Interviewer: How does a small protein grip a surface where greasy side chains lie among charges and exposed backbone that wants hydrogen bonds? That is the problem this site on a DUF1573 domain-containing protein from Bacteroidales poses for a 67-residue minibinder.

The target is: MKRSLTIISALLLASVCAFAQKEFGSARFDNTVYDFGRVNTKDGAVRCSFSVTNIGDEPLNIFAVTTTCSCTNVVWTRKEIAPGEAGTIDVSYSNDEGPYPFDKALNVYLSCMDRPVILHVKGTAYTAKKKKCK

The starting binder is: MSSDSSSEAREFARKMMQQIVDIAENRKGYPQIDKEQLEKFIRRLGKRVGLSREFYEEVIKRVMEAN

Backbone model:
């Protein structure tokens, strides 16, 4: 096996990891996209959570979030996140916009970045009548 | 002399504080903010990087006065 081929393979693997970027400054996210799949508009709000880990050596703060519409509510860790610790960004989507695909961007403003980190919550809303039992 | 490193840290802080003001004044989508957290962050950052008290206290004033 050639050493050159092994080195090239390692670089390609590192490039794939960088393409699915989850590290932003000293912040590392578990995911930047959450897909609810198919959701029934009659089931009400749907919720998910993002985890962010401080991989640096200074305190990390989540100080603001902006959304693309009022249909998206966010609750996040308010305290400083110490090095090696994690915080959360909890998202609630109202699921009341009608039976259409949705993709909602969240701009997360972190103490370690001069630009927002962009998260997405997405899915395909549909409307079906709930069947009455008895 | 490390004035260039200090200048870069101050410029970074100024950019962040302008972003915070823009968010607080509702210039970007639908902001969700914690004004008390922002006040503490702005003051700590301004002191740490050596911005004048007059500057970062004015930023805080704008944040606290925004809707």
């Amino acid at each position: 096996m050639k050493r050159s081929l092994t080195i090239i393979s390692a670089l390609l693997l590192a490039s794939v990891c960088a393409f699915a970027q989850k590290e932003f400054g000293s912040a590392r996210f578990d995911n930047t996209v959450y897909d609810f799949g198919r959701v029934n508009t009659k089931d009400g709000a749907v919720r998910c959570s993002f985890s962010v880990t401080n991989i640096g050596d200074e305190p990390l703060n989540i100080f603001a979030v902006t959304t693309t519409c009022s249909c998206t509510n966010v609750v996040w860790t308010r305290k400083e996140i110490a090095p090696g610790e994690a915080g959360t960004i909890d998202v609630s989507y109202s699921n009341d916009e009608g039976p259409y695909p949705f993709d909602k961007a969240l701009n997360v403003y972190l103490s370690c970045m001069d630009r927002p980190v962009i998260l997405h919550v997405k899915g395909t809303a549909y409307t079906a009548k709930k069947k009455k039992c008895k | 002399m490390s004035s260039d490193s200090s200048s870069e840290a101050r410029e970074f802080a100024r950019k962040m504080m302008q972003q915070i003001v823009d968010i607080a004044e509702n210039r970007k989508g639908y902001p969700q903010i914690d004004k008390e957290q922002l006040e503490k962050f702005i003051r700590r950052l301004g002191k740490r990087v050596g911005l004048s008290r007059e500057f970062y206290e004015e930023v805080i004033k704008r944040v606290m006065e925004a809707n």

Designer: Every structure and binding effect here is computed, not measured. Each mutant carries swaps in the binder and is compared with the baseline, the best design so far.

Interviewer: Suppose someone swaps in Y30F. Is that an upgrade?

Designer: No, a large predicted downgrade. Y30, on the binder's strand, pairs its backbone with target T67 and lies against T68, C69 and S70. Phenylalanine lacks only the hydroxyl, yet the mutant has no reliable placement. Those contacts don't explain why.

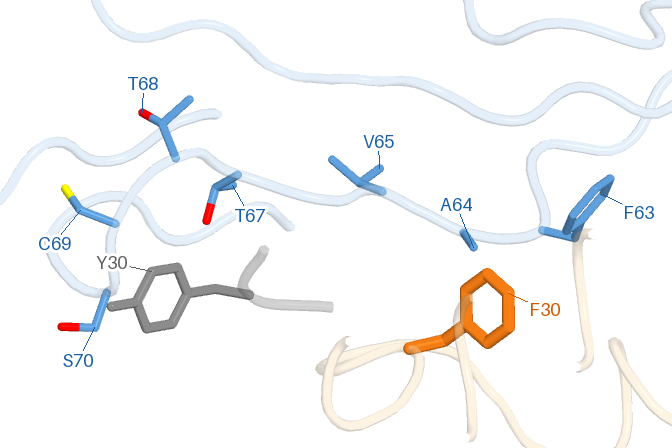
Y30F overlaid on the earlier pose near target T67 to S70, with the old side chain gray, the new orange and target residues blue. Each close-up shows one of several predicted models, with close polar atoms joined by dashes; the description keeps to bonds found in a majority of the models.

Interviewer: Would I33Q/L38V/F41I bind better or worse than the baseline?

Designer: Far worse, by prediction. Binder loop residue I33 only grazes the target, but L38 and F41 in helix 2 both press on target F63. No convincing complex emerges. The smaller, beta-branched replacements may cover that ring poorly, though no swap is isolated.

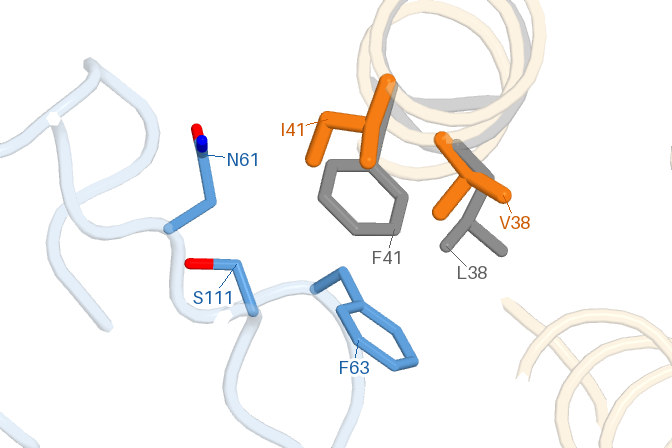
F41I and L38V overlaid on the earlier pose, beside target N61, F63 and S111.

Interviewer: What about F41L? Worth it?

Designer: Probably, yes. A gain is predicted, and this becomes the baseline. Leucine keeps target N61 and F63 but lets go of S111. Meanwhile binder Q37 gains a hydrogen bond to target W76, and binder R48 a salt bridge to target E80. Perhaps leucine lets the helix settle differently while staying hydrophobic.

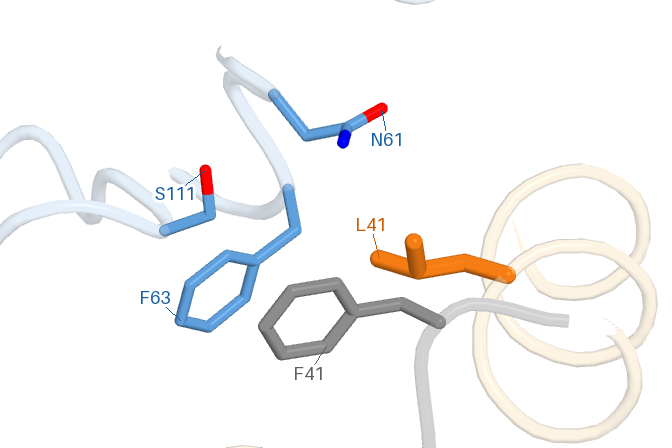
F41L with target N61, F63 and S111.

Interviewer: What happens to binding with I20F?

Designer: Predicted binding drops sharply. Either side chain reaches from helix 1 to target F63, but binder D34, Q37 and R44 lose contacts with target R78, W76 and E80, respectively. The bulkier ring may push the binder out of alignment.

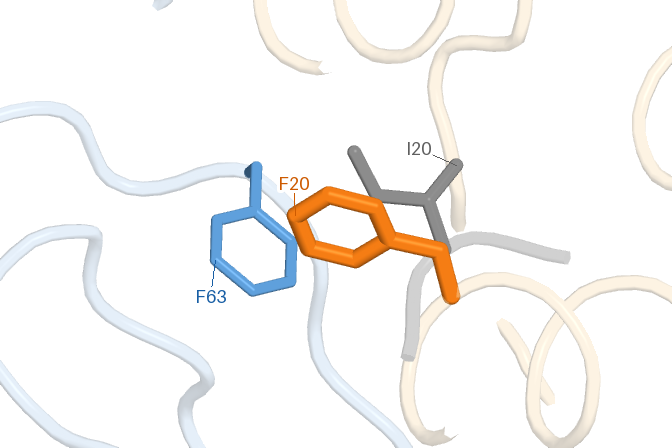
I20F with target F63.

Interviewer: Is I20V/L38F/R44E better, worse or the same?

Designer: Much worse in the prediction, with no trustworthy pose. Binder I20 and L38 normally share target F63, while binder R44 forms a salt bridge with target E80. Glutamate there would face a like charge, and a ring at 38 might crowd the packing. Either could contribute.

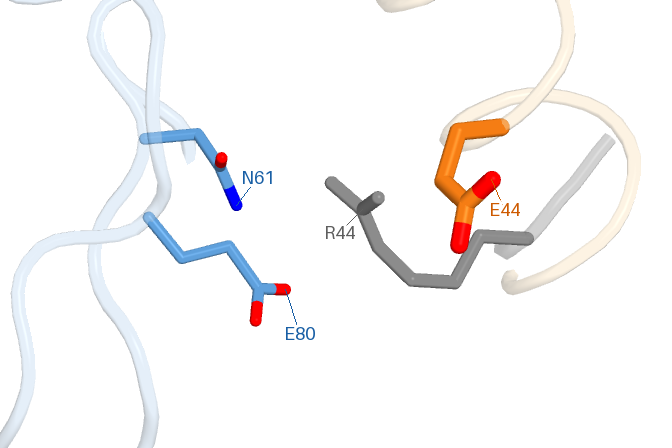
R44E with target N61 and E80.

Interviewer: Suppose M16Q/Q19T/L41F goes in. An upgrade?

Designer: Yes, a predicted upgrade, and all three swaps carry forward. In helix 1, M16 rests on target F63 and S111, whereas glutamine hydrogen-bonds to the backbone of L110, S111 and M113. An amide both donates and accepts, which suits an exposed loop. Binder T19 trades a hydrogen bond to target D114's backbone for packing on Y109, and the restored binder F41 regains target S111. Q16 is a tempting explanation, but the credit belongs to the set.

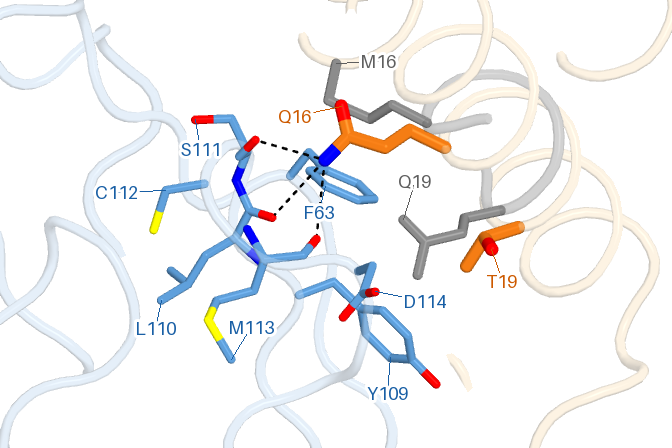
M16Q and Q19T with target F63 and Y109 to D114.

Interviewer: Would L38I bind better or worse than that baseline?

Designer: Far worse, as modelled. Leucine sits against target F63, while isoleucine hardly reaches it, and binder Q37 loses its bond to target W76. The two side chains are isomers, so the branch point seems to matter.

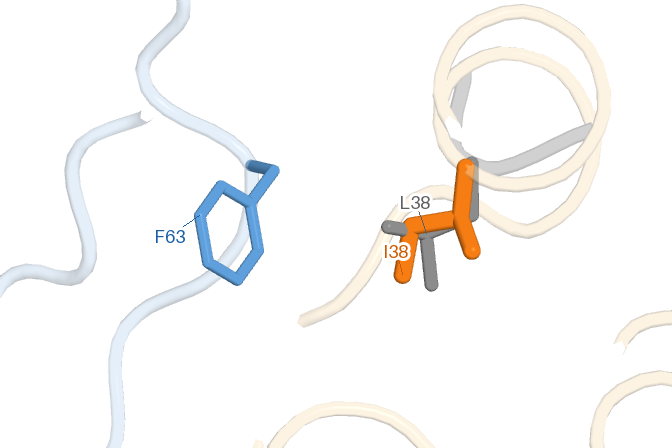
L38I with target F63.

Interviewer: Is F12A/K15R/I20F worth making?

Designer: Probably not; binding is predicted to fall steeply. In helix 1, alanine gives up F12's hold on target M113 and D114. K15 has no stable partner, and arginine there merely brushes D114. Binder F20 still meets target F63, while contacts elsewhere rearrange. I20F hurts by itself on an earlier baseline, so it is a suspect.

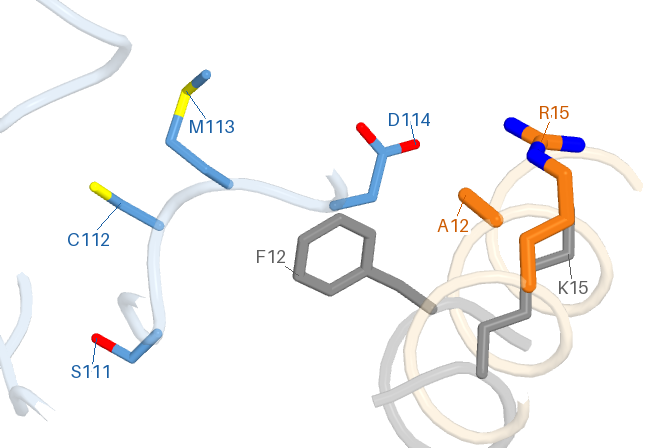
F12A and K15R with target S111 to D114.

Interviewer: If Q37E is introduced, what happens?

Designer: Computed binding decreases greatly. From helix 2, Q37 hydrogen-bonds to target W76 and the backbone of I62 and R78. Glutamate still leans on R78 but loses those bonds. Its carboxylate cannot donate hydrogen bonds, which probably outweighs any attraction to the arginine.

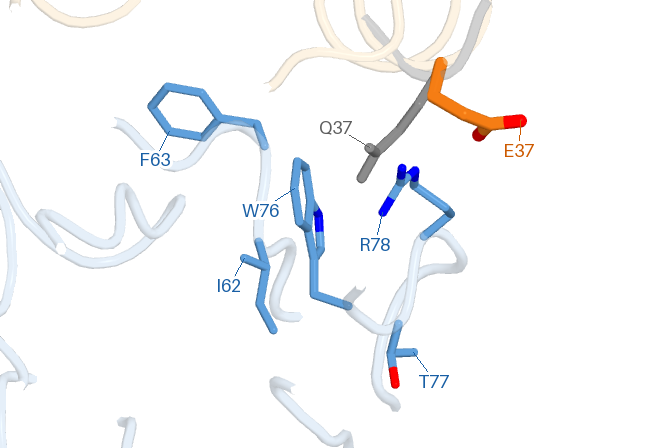
Q37E with target I62, W76 and R78.

Interviewer: Does Y30L/Q32F/D34N come out better, worse or the same?

Designer: Much worse by prediction, without a dependable pose. Like Y30, binder Q32 pairs backbones with the target, at V65, and its side chain bonds to the backbone of target T72 and V74. Phenylalanine cannot make those side-chain bonds. Asparagine also removes the charge behind the salt bridge from binder loop residue D34 to target R78. The blame can't be divided.

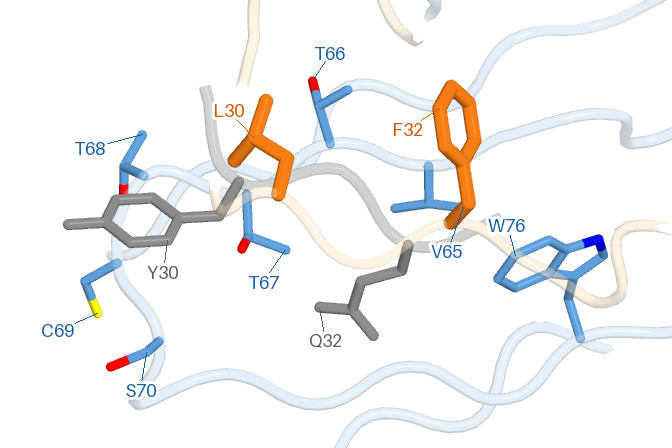
Q32F and Y30L overlaid on the earlier pose, near target V65 to S70 and W76.

Interviewer: Say someone swaps in F12Y/Q37E/F41Y. Is that an upgrade?

Designer: No, a big predicted downgrade. Binder Y12 exchanges packing for hydrogen bonds to the backbone of target S111 and M113, while binder Q16 loses its bonds to L110 and M113, suggesting competition for that loop. Binder Y41 loses target S111, and E37, already costly alone, has no lasting contact.

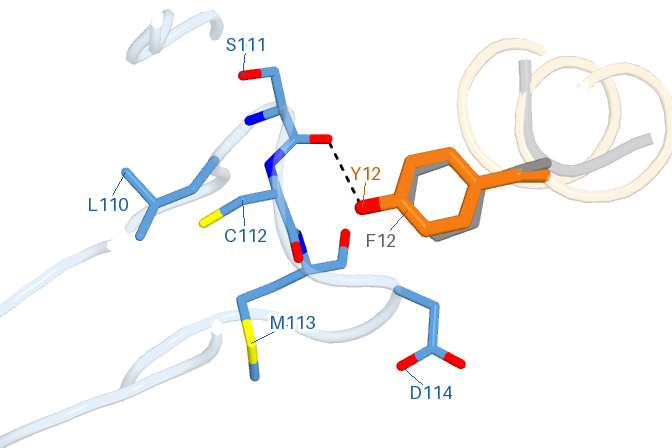
F12Y with target L110 to D114.

Interviewer: Would F12L/F41N/R48Q bind better or worse?

Designer: Far worse, the prediction says. Binder L12 loses target M113, and Q48 loses the salt bridge to target E80. Binder N41 hydrogen-bonds to target N61, but Q37's bonds disappear. A new polar contact apparently cannot offset all that.

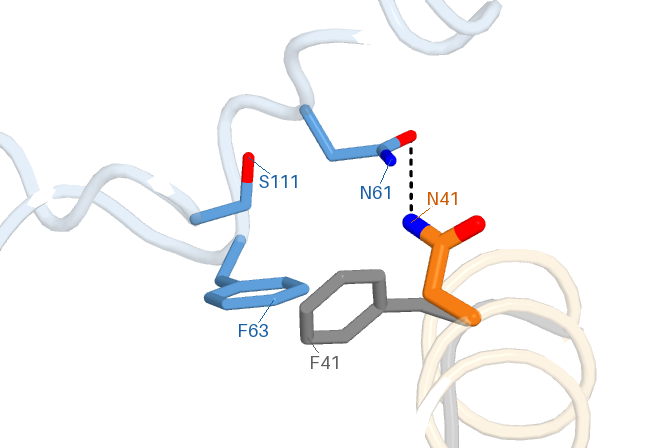
F41N with target N61, F63 and S111.

Interviewer: And Y30F/D34M/Q37E, worth it?

Designer: Probably not; a large loss is expected. The binder docks differently: residue 30 leaves its strand pairing for target F63, while 34 and 37 move from target R78 to around Y109. Removing polar anchors may cost it its orientation.

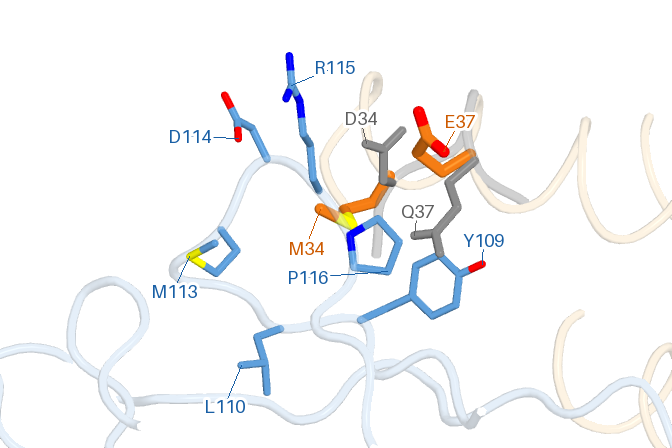
Q37E and D34M near target Y109 and M113 to P116, with the old binder overlaid on the new pose.

Interviewer: What does F12N/K28V/F41Q do to binding?

Designer: Modelled binding falls a long way. Binder N12 loses target M113 and only skims D114, and loop position 28 stays peripheral. Binder Q41 still touches target F63 and adds hydrogen bonds to N61 and R78's backbone. Again, polar groups seem poor substitutes for hydrophobic cover, though the swaps aren't separated.

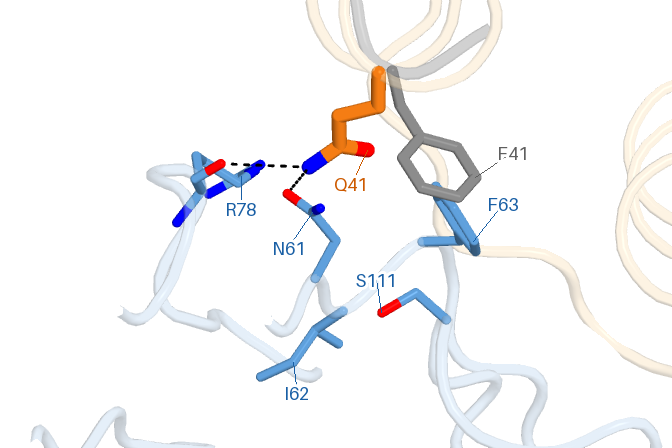
F41Q with target N61, F63 and R78.

Interviewer: Is F12L/I23V/R44F better, worse or the same?

Designer: Predicted to be far worse, with no credible docking. In helix 1, I23 nestles against target A64, T66 and Y109. Shortening it, shrinking F12 and removing R44's charge pairing with target E80 may weaken several patches at once.

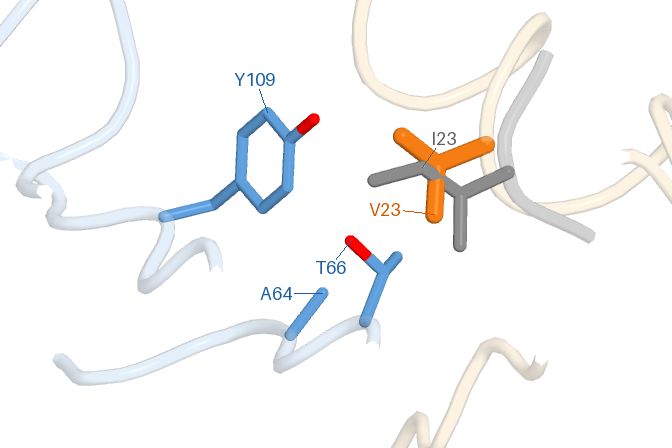
I23V with target A64, T66 and Y109.

Interviewer: Suppose the swap is I20A. An upgrade?

Designer: No, more of a wash in predicted binding, so the baseline stays. Alanine nearly loses isoleucine's contact with target F63. That contact seems dispensable, perhaps because binder L38 and F41 also cover the ring.

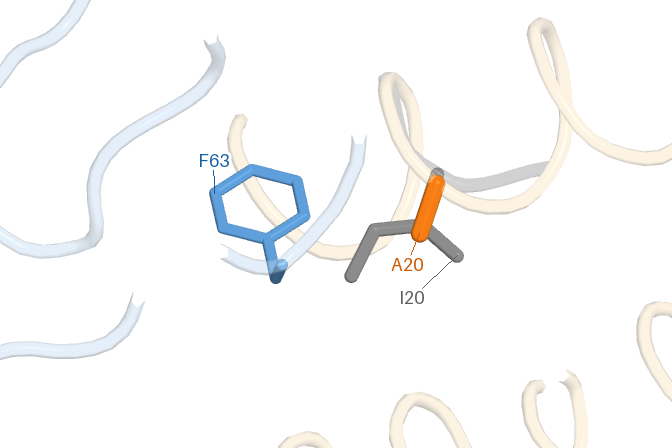
I20A with target F63.

Interviewer: Which design comes out best?

Designer: The starting binder with M16Q/Q19T, position 41 having returned to phenylalanine. It is predicted to bind far better than the start, with a confidently modelled interface.

Its sequence is: MSSDSSSEAREFARKQMQTIVDIAENRKGYPQIDKEQLEKFIRRLGKRVGLSREFYEEVIKRVMEAN

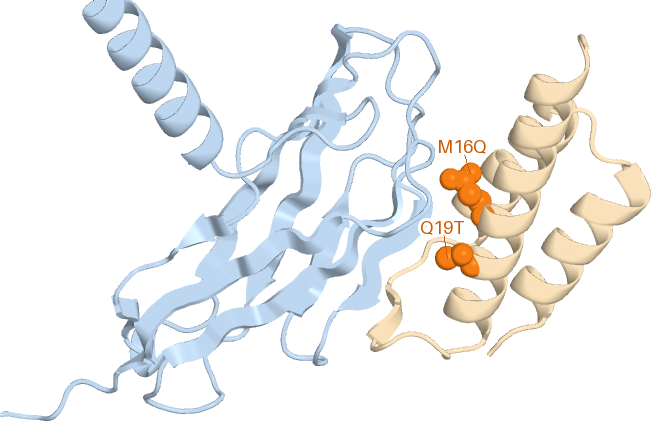
The final complex, with the target pale blue, the binder pale orange and the M16Q and Q19T side chains as orange spheres.

Interviewer: So what does this target want from a binder?

Designer: The predictions favor hydrophobic cover for target F63, with leucine at binder position 38 and phenylalanine or leucine at 41. Along helix 1, they favor F12 against target M113 and D114, and T19 and I23 against target Y109.

Around that center, they favor glutamines at binder 16, 32 and 37 to satisfy target backbone, and tyrosine at 30 on the pairing strand. Charges are best kept complementary: binder D34 to target R78, and binder R44 and R48 to target E80. Single swaps support the choices at 30, 37, 38 and 41; the rest depend on contacts and grouped swaps.

They disfavor a bulky ring at 20, beta branching at 38, a carboxylate at 37, losing the hydroxyl at 30 and, less certainly, polar side chains at 12 and 41.